The target here is a toxin of the RelE/ParE family from a type II toxin-antitoxin system, found in unclassified Euryarchaeota; the chain shown may be only one domain of it. In such systems, a partner antitoxin normally keeps the toxin in check.

Target sequence: MAKPKLLGIDYAAEAAPVLEEWRRSAREGDGKEKRLAKAKLKSLATFETRAWTNPLTAGDPVAKDRWPGILVRDYGDDIPNLFRFELAERWRGYYSLVGEPGGARVWILYLWDHRMYSKQSGYSKK

The site is a mixed surface. Asp10, Tyr11, Arg105 and Trp107 lie on strands, Pro17, Arg73, Asp74 and Tyr75 on helices, and Ala12, Ala13, Glu14, Asp77, Asp78 and Glu100 in loops. That puts aromatic and small nonpolar surface beside a cluster of acids, with two arginines close by.

The binder is a 79-residue minibinder that meets this site with its helices 1 and 3.

Starting design: MNLNYKEDEEITDKQFFEALRHFKKYIKLFAKTGKEKYAKKAEKLEKLMDKNIKLGKISYVDEKIFLNHKKKLKKLLAQ

Folding the sequences together gives this model.
């Protein structure tokens, strides 16, 4: 019943720019743009706290036959599992928990707004 | 056709990820066909990606995926 020792949380190539855009909007945006970016960053920080506590329960496991097609194309040979989590403003994230000597890492692969999430996940069964 | 980086070129994370997708593709084609042209294409991309990892700008995820497939290519070349 051992939860893995979490060694780090890393953002992959398509997720990292989204996070950087939220950070920029939170610093430099005005009005609604700034407020929405701050809400998303706060929800991501809450998720990261949950992941540092227990990465197996921070998100919901996704059965392999329900992995989005683009994710299978981009990472299917490279990850052993997939989890989904919710963020503010109807955003969703996907991560994989990947083992290493001494523990595991959380790889955040995508951060999708509701429209992208529905397109890639909600209507695909394969 | 669309991936034409010099071996010593500094590239972004997005460009690195695109190069990585082609690297994996050429390794699969080499494993399937045995044709030297695919190994040469993979090795050219390997040099580009090695260079960019040394610059310290590539995400941990992309670096780890690259290193795993680099090992696979090395094993195939040793056969």
């Amino acid at each position: 019943m051992a939860k893995p020792k979490l060694l780090g949380i890393d953002y992959a190539a398509e997720a990292a720019p989204v996070l950087e855009e939220w950070r920029r909007s939170a610093r430099e945006g005005d009005g609604k743009e700034k407020r929405l970016a701050k809400a998303k960053l706060k929800s991501l920080a809450t998720f990261e706290t949950r992941a540092w506590t227990n990465p197996l329960t921070a998100g919901d496991p996704v059965a392999k036959d329900r992995w989005p097609g683009i994710l299978v194309r981009d990472y299917g040979d490279d990850i052993p599992n997939l989890f989904r989590f919710e963020l503010a403003e109807r955003w969703r994230g996907y991560y994989s928990l990947v083992g290493e000597p001494g523990g595991a890492r959380v790889w955040i692969l995508y951060l999708w707004d509701h429209r992208m999430y529905s397109k890639q996940s909600g209507y695909s069964k394969k | 056709m669309n991936l034409n980086y010099k071996e010593d070129e500094e590239i972004t994370d997005k460009q690195f990820f695109e190069a990585l997708r082609h690297f994996k593709k050429y390794i699969k084609l080499f494993a399937k066909t045995g044709k030297e042209k695919y190994a040469k294409k993979a090795e050219k991309l390997e040099k580009l990606m090695d260079k960019n990892i040394k610059l310290g700008k590539i995400s941990y995820v992309d670096e780890k995926i690259f290193l795993n497939h680099k090992k696979k290519l090395k094993k195939l070349l040793a056969q």

On helix 1, the binder's Phe17 lay against the target's Ala13, Asp74 and Tyr75. Lys24 hydrogen-bonded to the backbone of Asp74 and formed a salt bridge with Asp78, while Lys28 paired with Asp77. Arg21 sat near Arg73, a like charge. On helix 3, Tyr60 touched Asp10, Glu100 and Arg105, with a hydrogen bond to Glu100. Val61 contacted Asp10, Ala12 and Trp107, Lys64 lay on Trp107, Ile65 reached Tyr75, Asp78 and Trp107, and His69 hydrogen-bonded to Asp78.

All structures here are models, and whether a replacement helped or hurt was judged from the score a structure predictor gave the interface, not from a measurement.

Round 1 combined Glu43Leu with Asp62Ser. Glu43, on helix 2, had no lasting contact with the target, and Asp62, on helix 3, only grazed the target's Ala13. The pair was predicted to bind better than the starting design, so both replacements were carried into the parent sequence. Leu43 still touched nothing on the target and Ser62 still only grazed Ala13, while Val61 lost its contact with Asp10. The contacts don't explain the gain, and it can't be divided between the two.

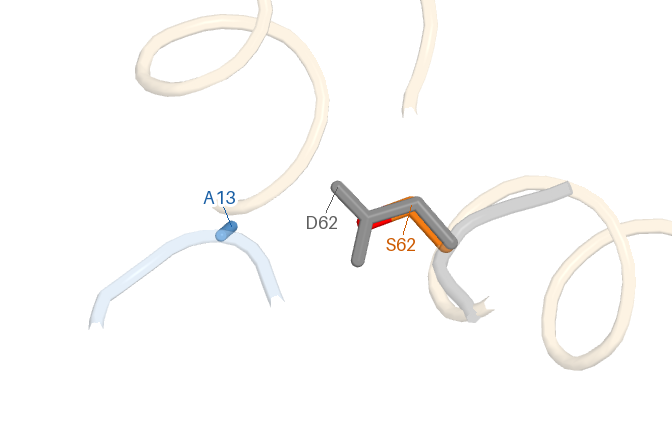
Asp62Ser beside the target's Ala13, with the old side chain in gray, the new one in orange and the target in blue. Throughout, dashed lines are the polar contacts of just the one model drawn; the text follows the consensus of the predictions, so the two can differ.

Round 2 changed two helix 3 residues, Tyr60Asn and Ile65Glu. In the parent sequence, Tyr60 touched Asp10 and Arg105 and hydrogen-bonded to Glu100, while Ile65 was set against Tyr75, Asp78 and Trp107. The double change was expected to hurt badly, and the parent sequence stood. The model gave no trustworthy placement, so new contacts can't be read. A likely factor is charge: Glu65 would put a negative group where Ile65 had been next to Asp78.

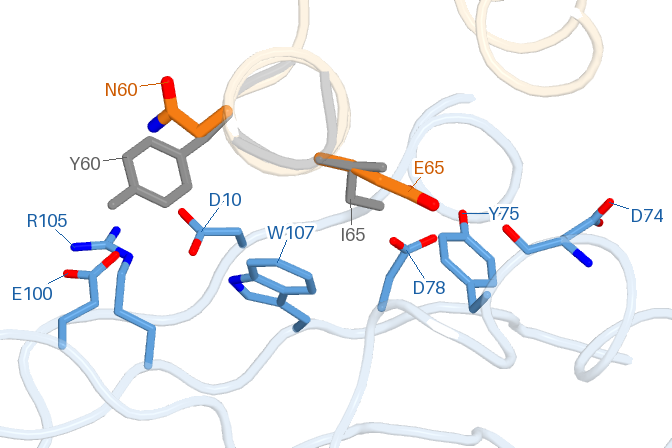
Tyr60Asn and Ile65Glu, laid onto the earlier design's pose, with Asp10, Asp74, Tyr75, Asp78, Glu100, Arg105 and Trp107 of the target.

Round 3 paired Ser59Tyr with Val61Phe. Ser59, in the loop before helix 3, lightly brushed the target's Tyr11 and Ala13; Val61 sat against Ala12 and Trp107. By the score this version was far inferior, and it was dropped. Tyr59 now met Ala13 and Ala16, and Phe61 reached Tyr75, Ile79, Val98, Trp107 and Leu109. In exchange, Lys28 lost its salt bridge with Asp77, and Tyr60 lost both Asp10 and its hydrogen bond to Glu100. Added bulk probably disturbed the fit, though either aromatic could be responsible.

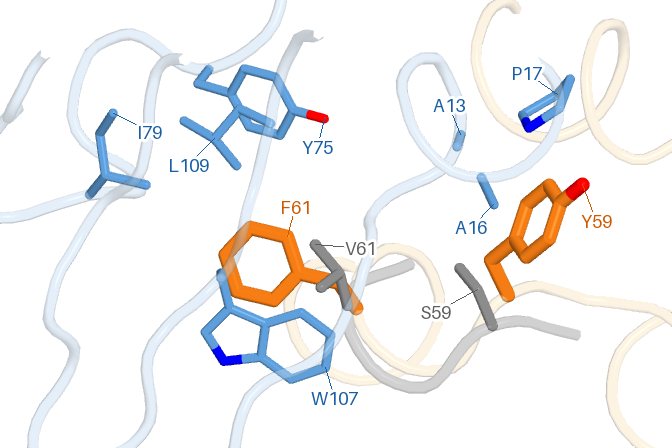
Ser59Tyr and Val61Phe near the target's Ala13, Ala16, Pro17, Tyr75, Ile79, Trp107 and Leu109.

Round 4 tried Tyr60Pro and Ser62Leu, both on helix 3. Tyr60 had its contacts with Asp10, Arg105 and Glu100, and Ser62 its glancing one with Ala13. The result scored far below the parent sequence, which stayed in place. Pro60 kept only a slight touch on Asp10, and Leu62 did no more at Ala13 than serine had. Phe17 gained Glu14 and Lys64 gained a salt bridge with Glu100, which evidently did not compensate. Proline fits poorly within a helix, so it is the likelier culprit, though the pair was not separated.

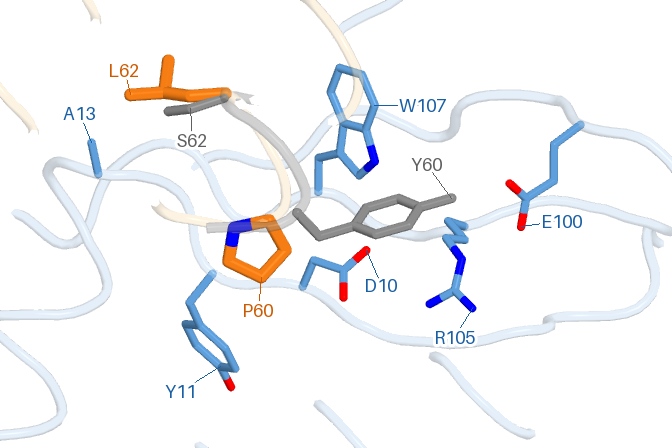
Tyr60Pro and Ser62Leu with the target's Asp10, Tyr11, Ala13, Glu100, Arg105 and Trp107.

Round 5 brought in Phe17Met and Tyr60Lys. Phe17 rested on Ala13, Asp74 and Tyr75, and Tyr60 had the same contacts as before. The score put this variant about level with the parent sequence, so neither replacement was kept. Met17 held all three of phenylalanine's contacts, which suits a residue that is also large and nonpolar. Lys60 scarcely met Asp10 and lost Arg105 and Glu100, while Asp13 gained Ala13 and Val61 regained Asp10.

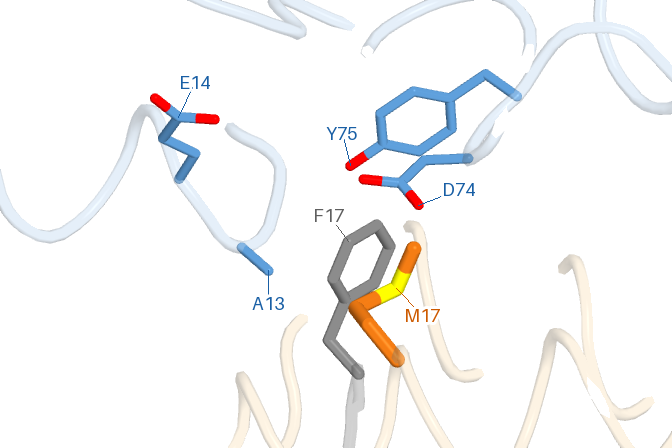
Phe17Met against the target's Ala13, Glu14, Asp74 and Tyr75.

Round 6 used Phe17Leu and Tyr60Phe, at the same two positions and with the same starting contacts. Again there was no real difference by the score, and the parent sequence was retained. Leu17 kept Asp74 and Tyr75 but let go of Ala13, which Asp13 picked up instead. Phe60 still touched Asp10 and Arg105 but, having no hydroxyl, could not keep the hydrogen bond to Glu100. That bond therefore looks dispensable, unless Leu17 hid a small cost.

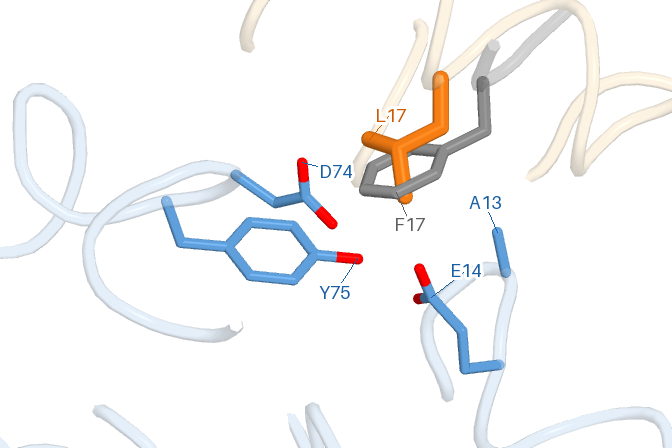
Phe17Leu with Ala13, Glu14, Asp74 and Tyr75 of the target.

Round 7 combined Lys24Met on helix 1 with Val61Gln on helix 3. Lys24 held the backbone of Asp74 and the side chain of Asp78, and Val61 lay on Ala12 and Trp107. The pair was predicted to bind much worse and went no further. Neither new residue could be placed reliably. Methionine can't form a salt bridge, and glutamine is a polar stand-in at a nonpolar contact; either change could have done the damage.

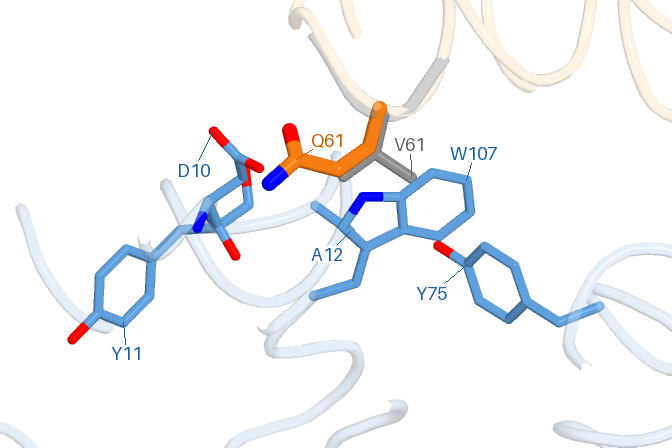
Val61Gln, laid onto the earlier design's pose, with the target's Asp10, Tyr11, Ala12, Tyr75 and Trp107.

Round 8 made the replacements Val61Tyr and Lys64Leu, one helix turn at the heart of helix 3. Val61 contacted Ala12 and Trp107, and Lys64 also lay on Trp107. This one was expected to hurt severely, so the parent sequence was unchanged. The model was again unsure where the new side chains sat. Tyrosine is much bulkier than valine, which may be the problem, but the loss of Lys64 can't be excluded.

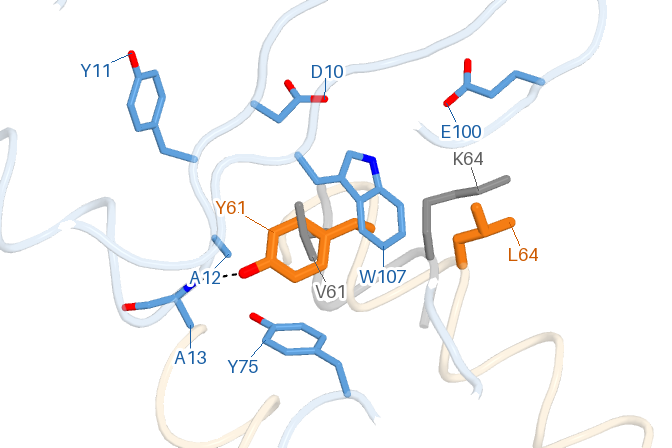
Val61Tyr and Lys64Leu around the target's Asp10, Tyr11, Ala12, Ala13, Tyr75, Glu100 and Trp107.

Round 9 took Asp13Glu on helix 1 together with Tyr60Leu. Asp13 just grazed the target's Ala13, and Tyr60 had its usual contacts with Asp10, Arg105 and Glu100. The variant came out on a par with the parent sequence and was not adopted. Glu13 made fuller contact with Ala13. Leu60 kept only Asp10, while Val61 also touched Asp10 and Lys64 formed a salt bridge with Glu100. Those new contacts may have offset what tyrosine gave up.

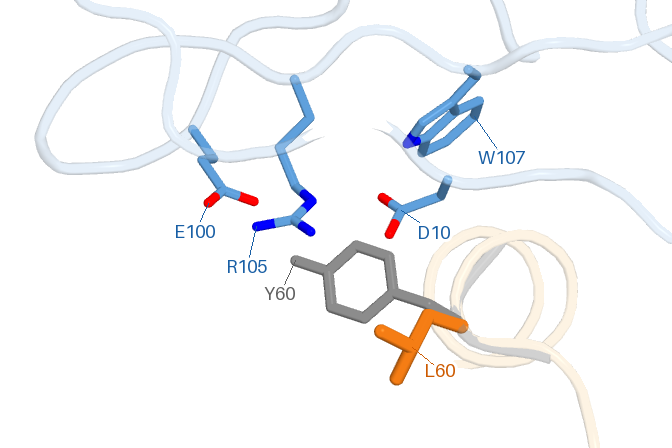
Tyr60Leu beside the target's Asp10, Glu100, Arg105 and Trp107.

Round 10 joined Phe17Leu with Tyr60Trp. The old residues made the contacts already described: Phe17 with Ala13, Asp74 and Tyr75, Tyr60 with Asp10, Arg105 and Glu100. Once more the score barely distinguished the variant from the parent sequence, which remained the reference. Leu17 kept Asp74 and Tyr75, Asp13 took up Ala13, and Trp60 retained only Asp10. Position 60 apparently sits where a larger ring can be accommodated without much gain.

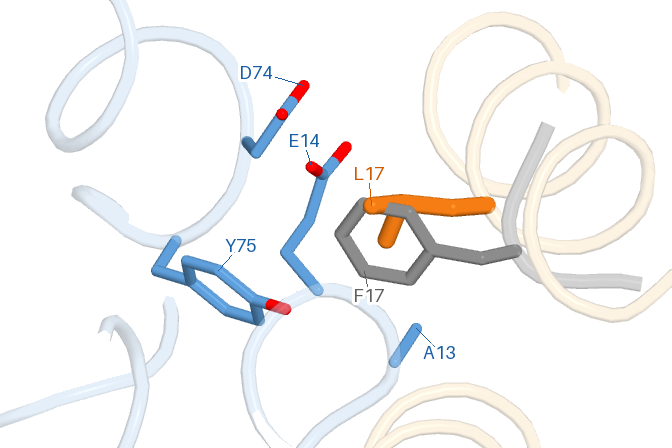
Phe17Leu, from the pair with Tyr60Trp, near the target's Ala13, Glu14, Asp74 and Tyr75.

Round 11 reversed two charges on helix 1, with Lys24Glu and Lys28Glu. Lys24 was bound to Asp74 and Asp78, and Lys28 to Asp77. The double reversal was far inferior by the score and was rejected. No dependable placement emerged for either glutamate. The simplest reading is repulsion, since both new acids would face a cluster of target aspartates, but this round alone doesn't show which one matters more.

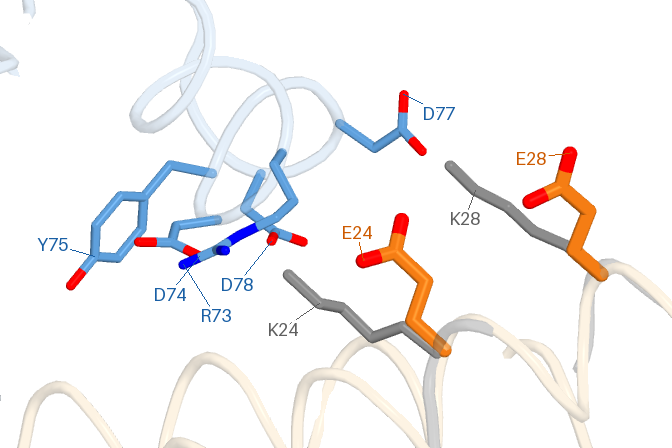
Lys24Glu and Lys28Glu, laid onto the earlier design's pose, with the target's Arg73, Asp74, Tyr75, Asp77 and Asp78.

Round 12 placed two positive charges on helix 3, Tyr60Lys and Ile65Arg. Tyr60 touched Asp10, Arg105 and Glu100; Ile65 touched Tyr75, Asp78 and Trp107. It scored far below the parent sequence, which carried on. On paper the contacts looked good: Arg65 kept all of isoleucine's partners and added a salt bridge with Asp78 and a hydrogen bond to the backbone of Asp74. Lys60, however, lay near the like-charged Arg105. The contacts don't account for so large a loss. Lys60 had been tolerated alongside Met17, so suspicion falls on Arg65.

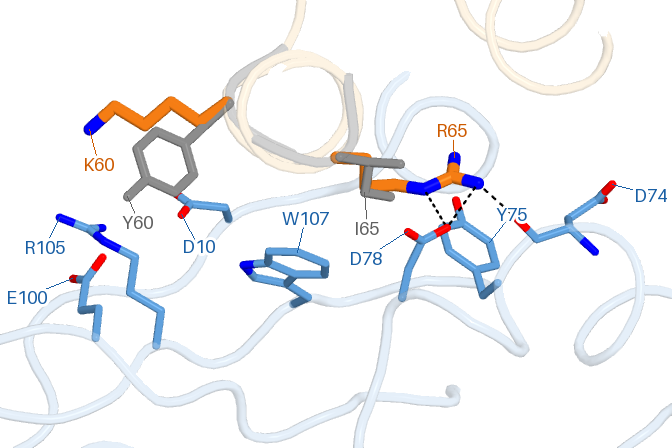
Tyr60Lys and Ile65Arg with Asp10, Asp74, Tyr75, Asp78, Glu100, Arg105 and Trp107 of the target.

Round 13 tested Ser62Lys and Ile65Thr. Ser62 was at the edge of contact with Ala13, while Ile65 filled its place by Tyr75, Asp78 and Trp107. The prediction was much worse binding, and both were discarded. Neither new side chain was placed with confidence. Threonine is smaller and more polar than isoleucine, a plausible weakness beside two aromatic residues, though Lys62 may have contributed.

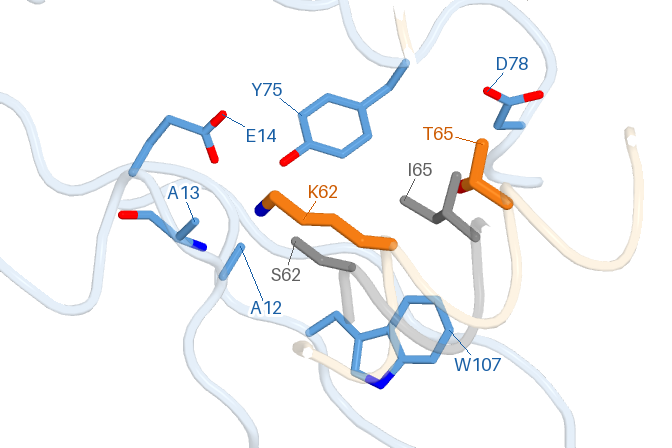
Ser62Lys and Ile65Thr near the target's Ala12, Ala13, Glu14, Tyr75, Asp78 and Trp107.

Round 14 set Lys24Ala beside Tyr60Leu. Lys24 supplied the links to Asp74 and Asp78, and Tyr60 those to Asp10, Arg105 and Glu100. The pair was expected to hurt a great deal, leaving the parent sequence as it was. Ala24 had no steady contact, Leu60 kept Asp10, and the whole binder shifted on the target. Leu60 had been harmless alongside Glu13, so the loss of the lysine's charge is the more probable cause.

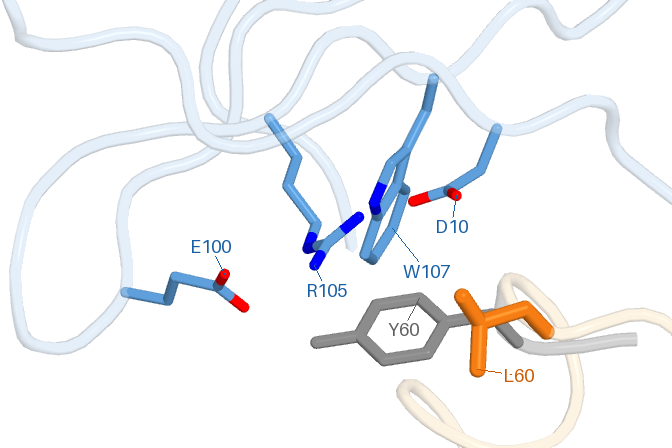
Tyr60Leu, from the pair with Lys24Ala, beside the target's Asp10, Glu100, Arg105 and Trp107.

Round 15 paired Lys28Glu with Ile65Met. Lys28 had its salt bridge with Asp77, and Ile65 its contacts with Tyr75, Asp78 and Trp107. The score was essentially unchanged, and the parent sequence was kept. Glu28 no longer held on to the target, yet Met65 preserved every isoleucine contact and Asp13 gained Ala13. Methionine, nonpolar and of similar size, seems an adequate substitute, and the Asp77 salt bridge seems less vital than it looks.

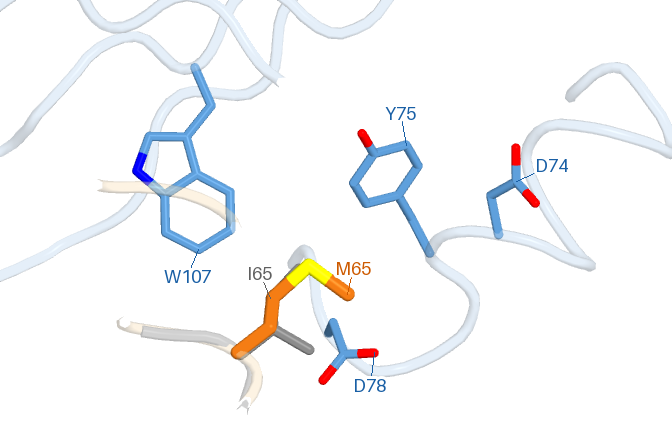
Ile65Met with the target's Asp74, Tyr75, Asp78 and Trp107.

Round 16 repeated Lys28Glu, now with Ile65Lys. The contacts at stake were the same: Asp77 for Lys28, and Tyr75, Asp78 and Trp107 for Ile65. This version was predicted to bind far worse and was set aside. The model could not settle either side chain. Glu28 had been tolerated with Met65, which points to Lys65, probably because a charged group replaced a nonpolar one against the aromatics.

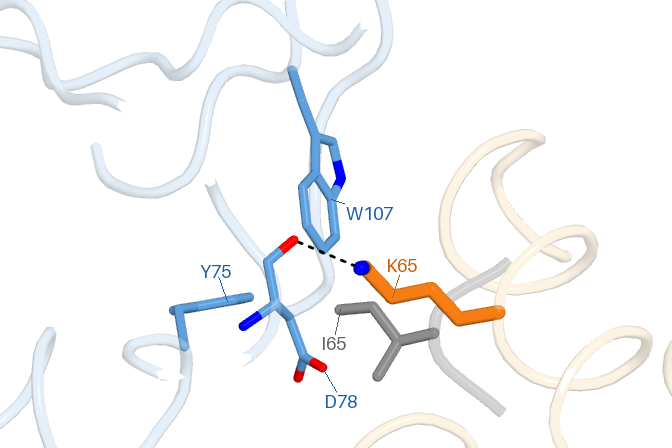
Ile65Lys near the target's Tyr75, Asp78 and Trp107.

Round 17 introduced Lys14Leu on helix 1 and Ile53Leu on helix 2. Neither Lys14 nor Ile53 had a steady contact with the target. The pair was superior by the score, and both replacements joined the parent sequence. Leu14 now lay against the target's Ala13 and Glu14, and Asp13 also met Ala13, while Leu53 still touched nothing. Extra nonpolar contact at Ala13 is a reasonable explanation, but Leu53 was never tried separately.

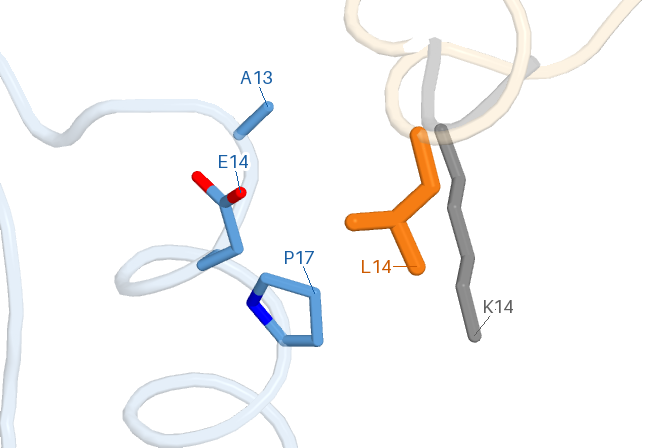
Lys14Leu beside the target's Ala13, Glu14 and Pro17.

Round 18 put Phe17Ala together with Leu55Lys on helix 2. In the updated parent sequence, Phe17 touched Ala13, Glu14, Asp74 and Tyr75, and Leu55 had no steady contact. The outcome was roughly even, so the parent sequence was left alone. Ala17 only skimmed Ala13 and Glu14, having lost Asp74 and Tyr75, and Lys55 stayed clear of the target. For so much lost contact, a flat score is surprising, and the contacts don't explain it.

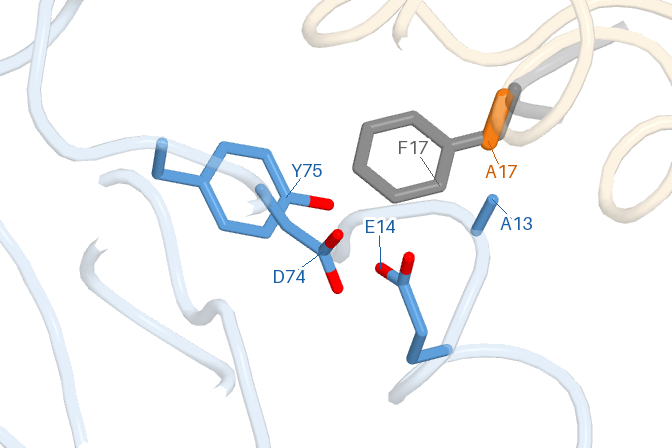
Phe17Ala with the target's Ala13, Glu14, Asp74 and Tyr75.

The best design overall was therefore the parent sequence from round 17, carrying Lys14Leu, Glu43Leu, Ile53Leu and Asp62Ser. It scored far above the starting design. Its helix 1 and helix 3 contacts largely persisted, with Leu14 added and Arg21 now also forming a salt bridge with Asp74.

Final design: MNLNYKEDEEITDLQFFEALRHFKKYIKLFAKTGKEKYAKKALKLEKLMDKNLKLGKISYVSEKIFLNHKKKLKKLLAQ

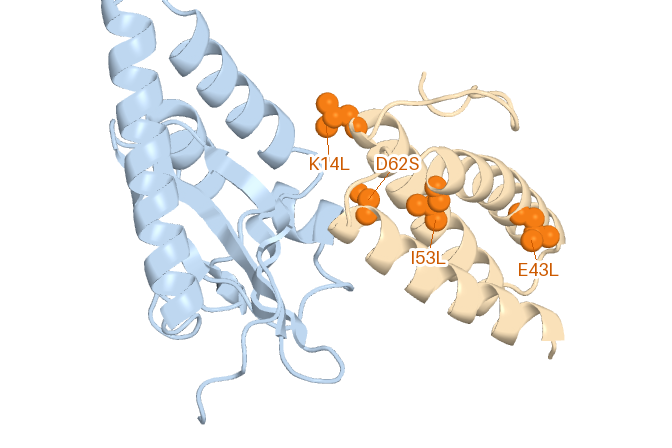
The whole final complex, with the target in pale blue, the binder in pale orange and the side chains that differ from the start as orange spheres.

So what does this target want from a binder? The predictions favor a nonpolar side chain of medium size at position 65, against Tyr75 and Trp107: isoleucine and methionine both served, while every version with glutamate, arginine, threonine or lysine there scored far lower. Position 61, against Ala12 and Trp107, appears to want valine. Phenylalanine, tyrosine and glutamine all came with large losses, though always with a second replacement.

Lysine at 24 looks like the key charge, facing Asp74 and Asp78; methionine, glutamate and alanine all coincided with steep drops, again in pairs. Lysine at 28 seems more optional. Position 14 probably rewards a nonpolar residue near Ala13, with the caveat about Leu53.

Positions 17 and 60 were forgiving. Phe17 could become methionine, leucine or even alanine, and Tyr60 could become phenylalanine, tryptophan, leucine or lysine, at little predicted cost in at least one pairing each. Proline at 60 is best avoided, and asparagine there remains doubtful because it was tried only with Glu65. Lys64 was changed only alongside Val61, and Arg21 and His69 were never varied, so their importance is open.

The broad lesson is to keep nonpolar side chains of the right size against the aromatics, keep a positive charge facing the aspartates, and not assume that an added salt bridge will pay for a lost nonpolar contact.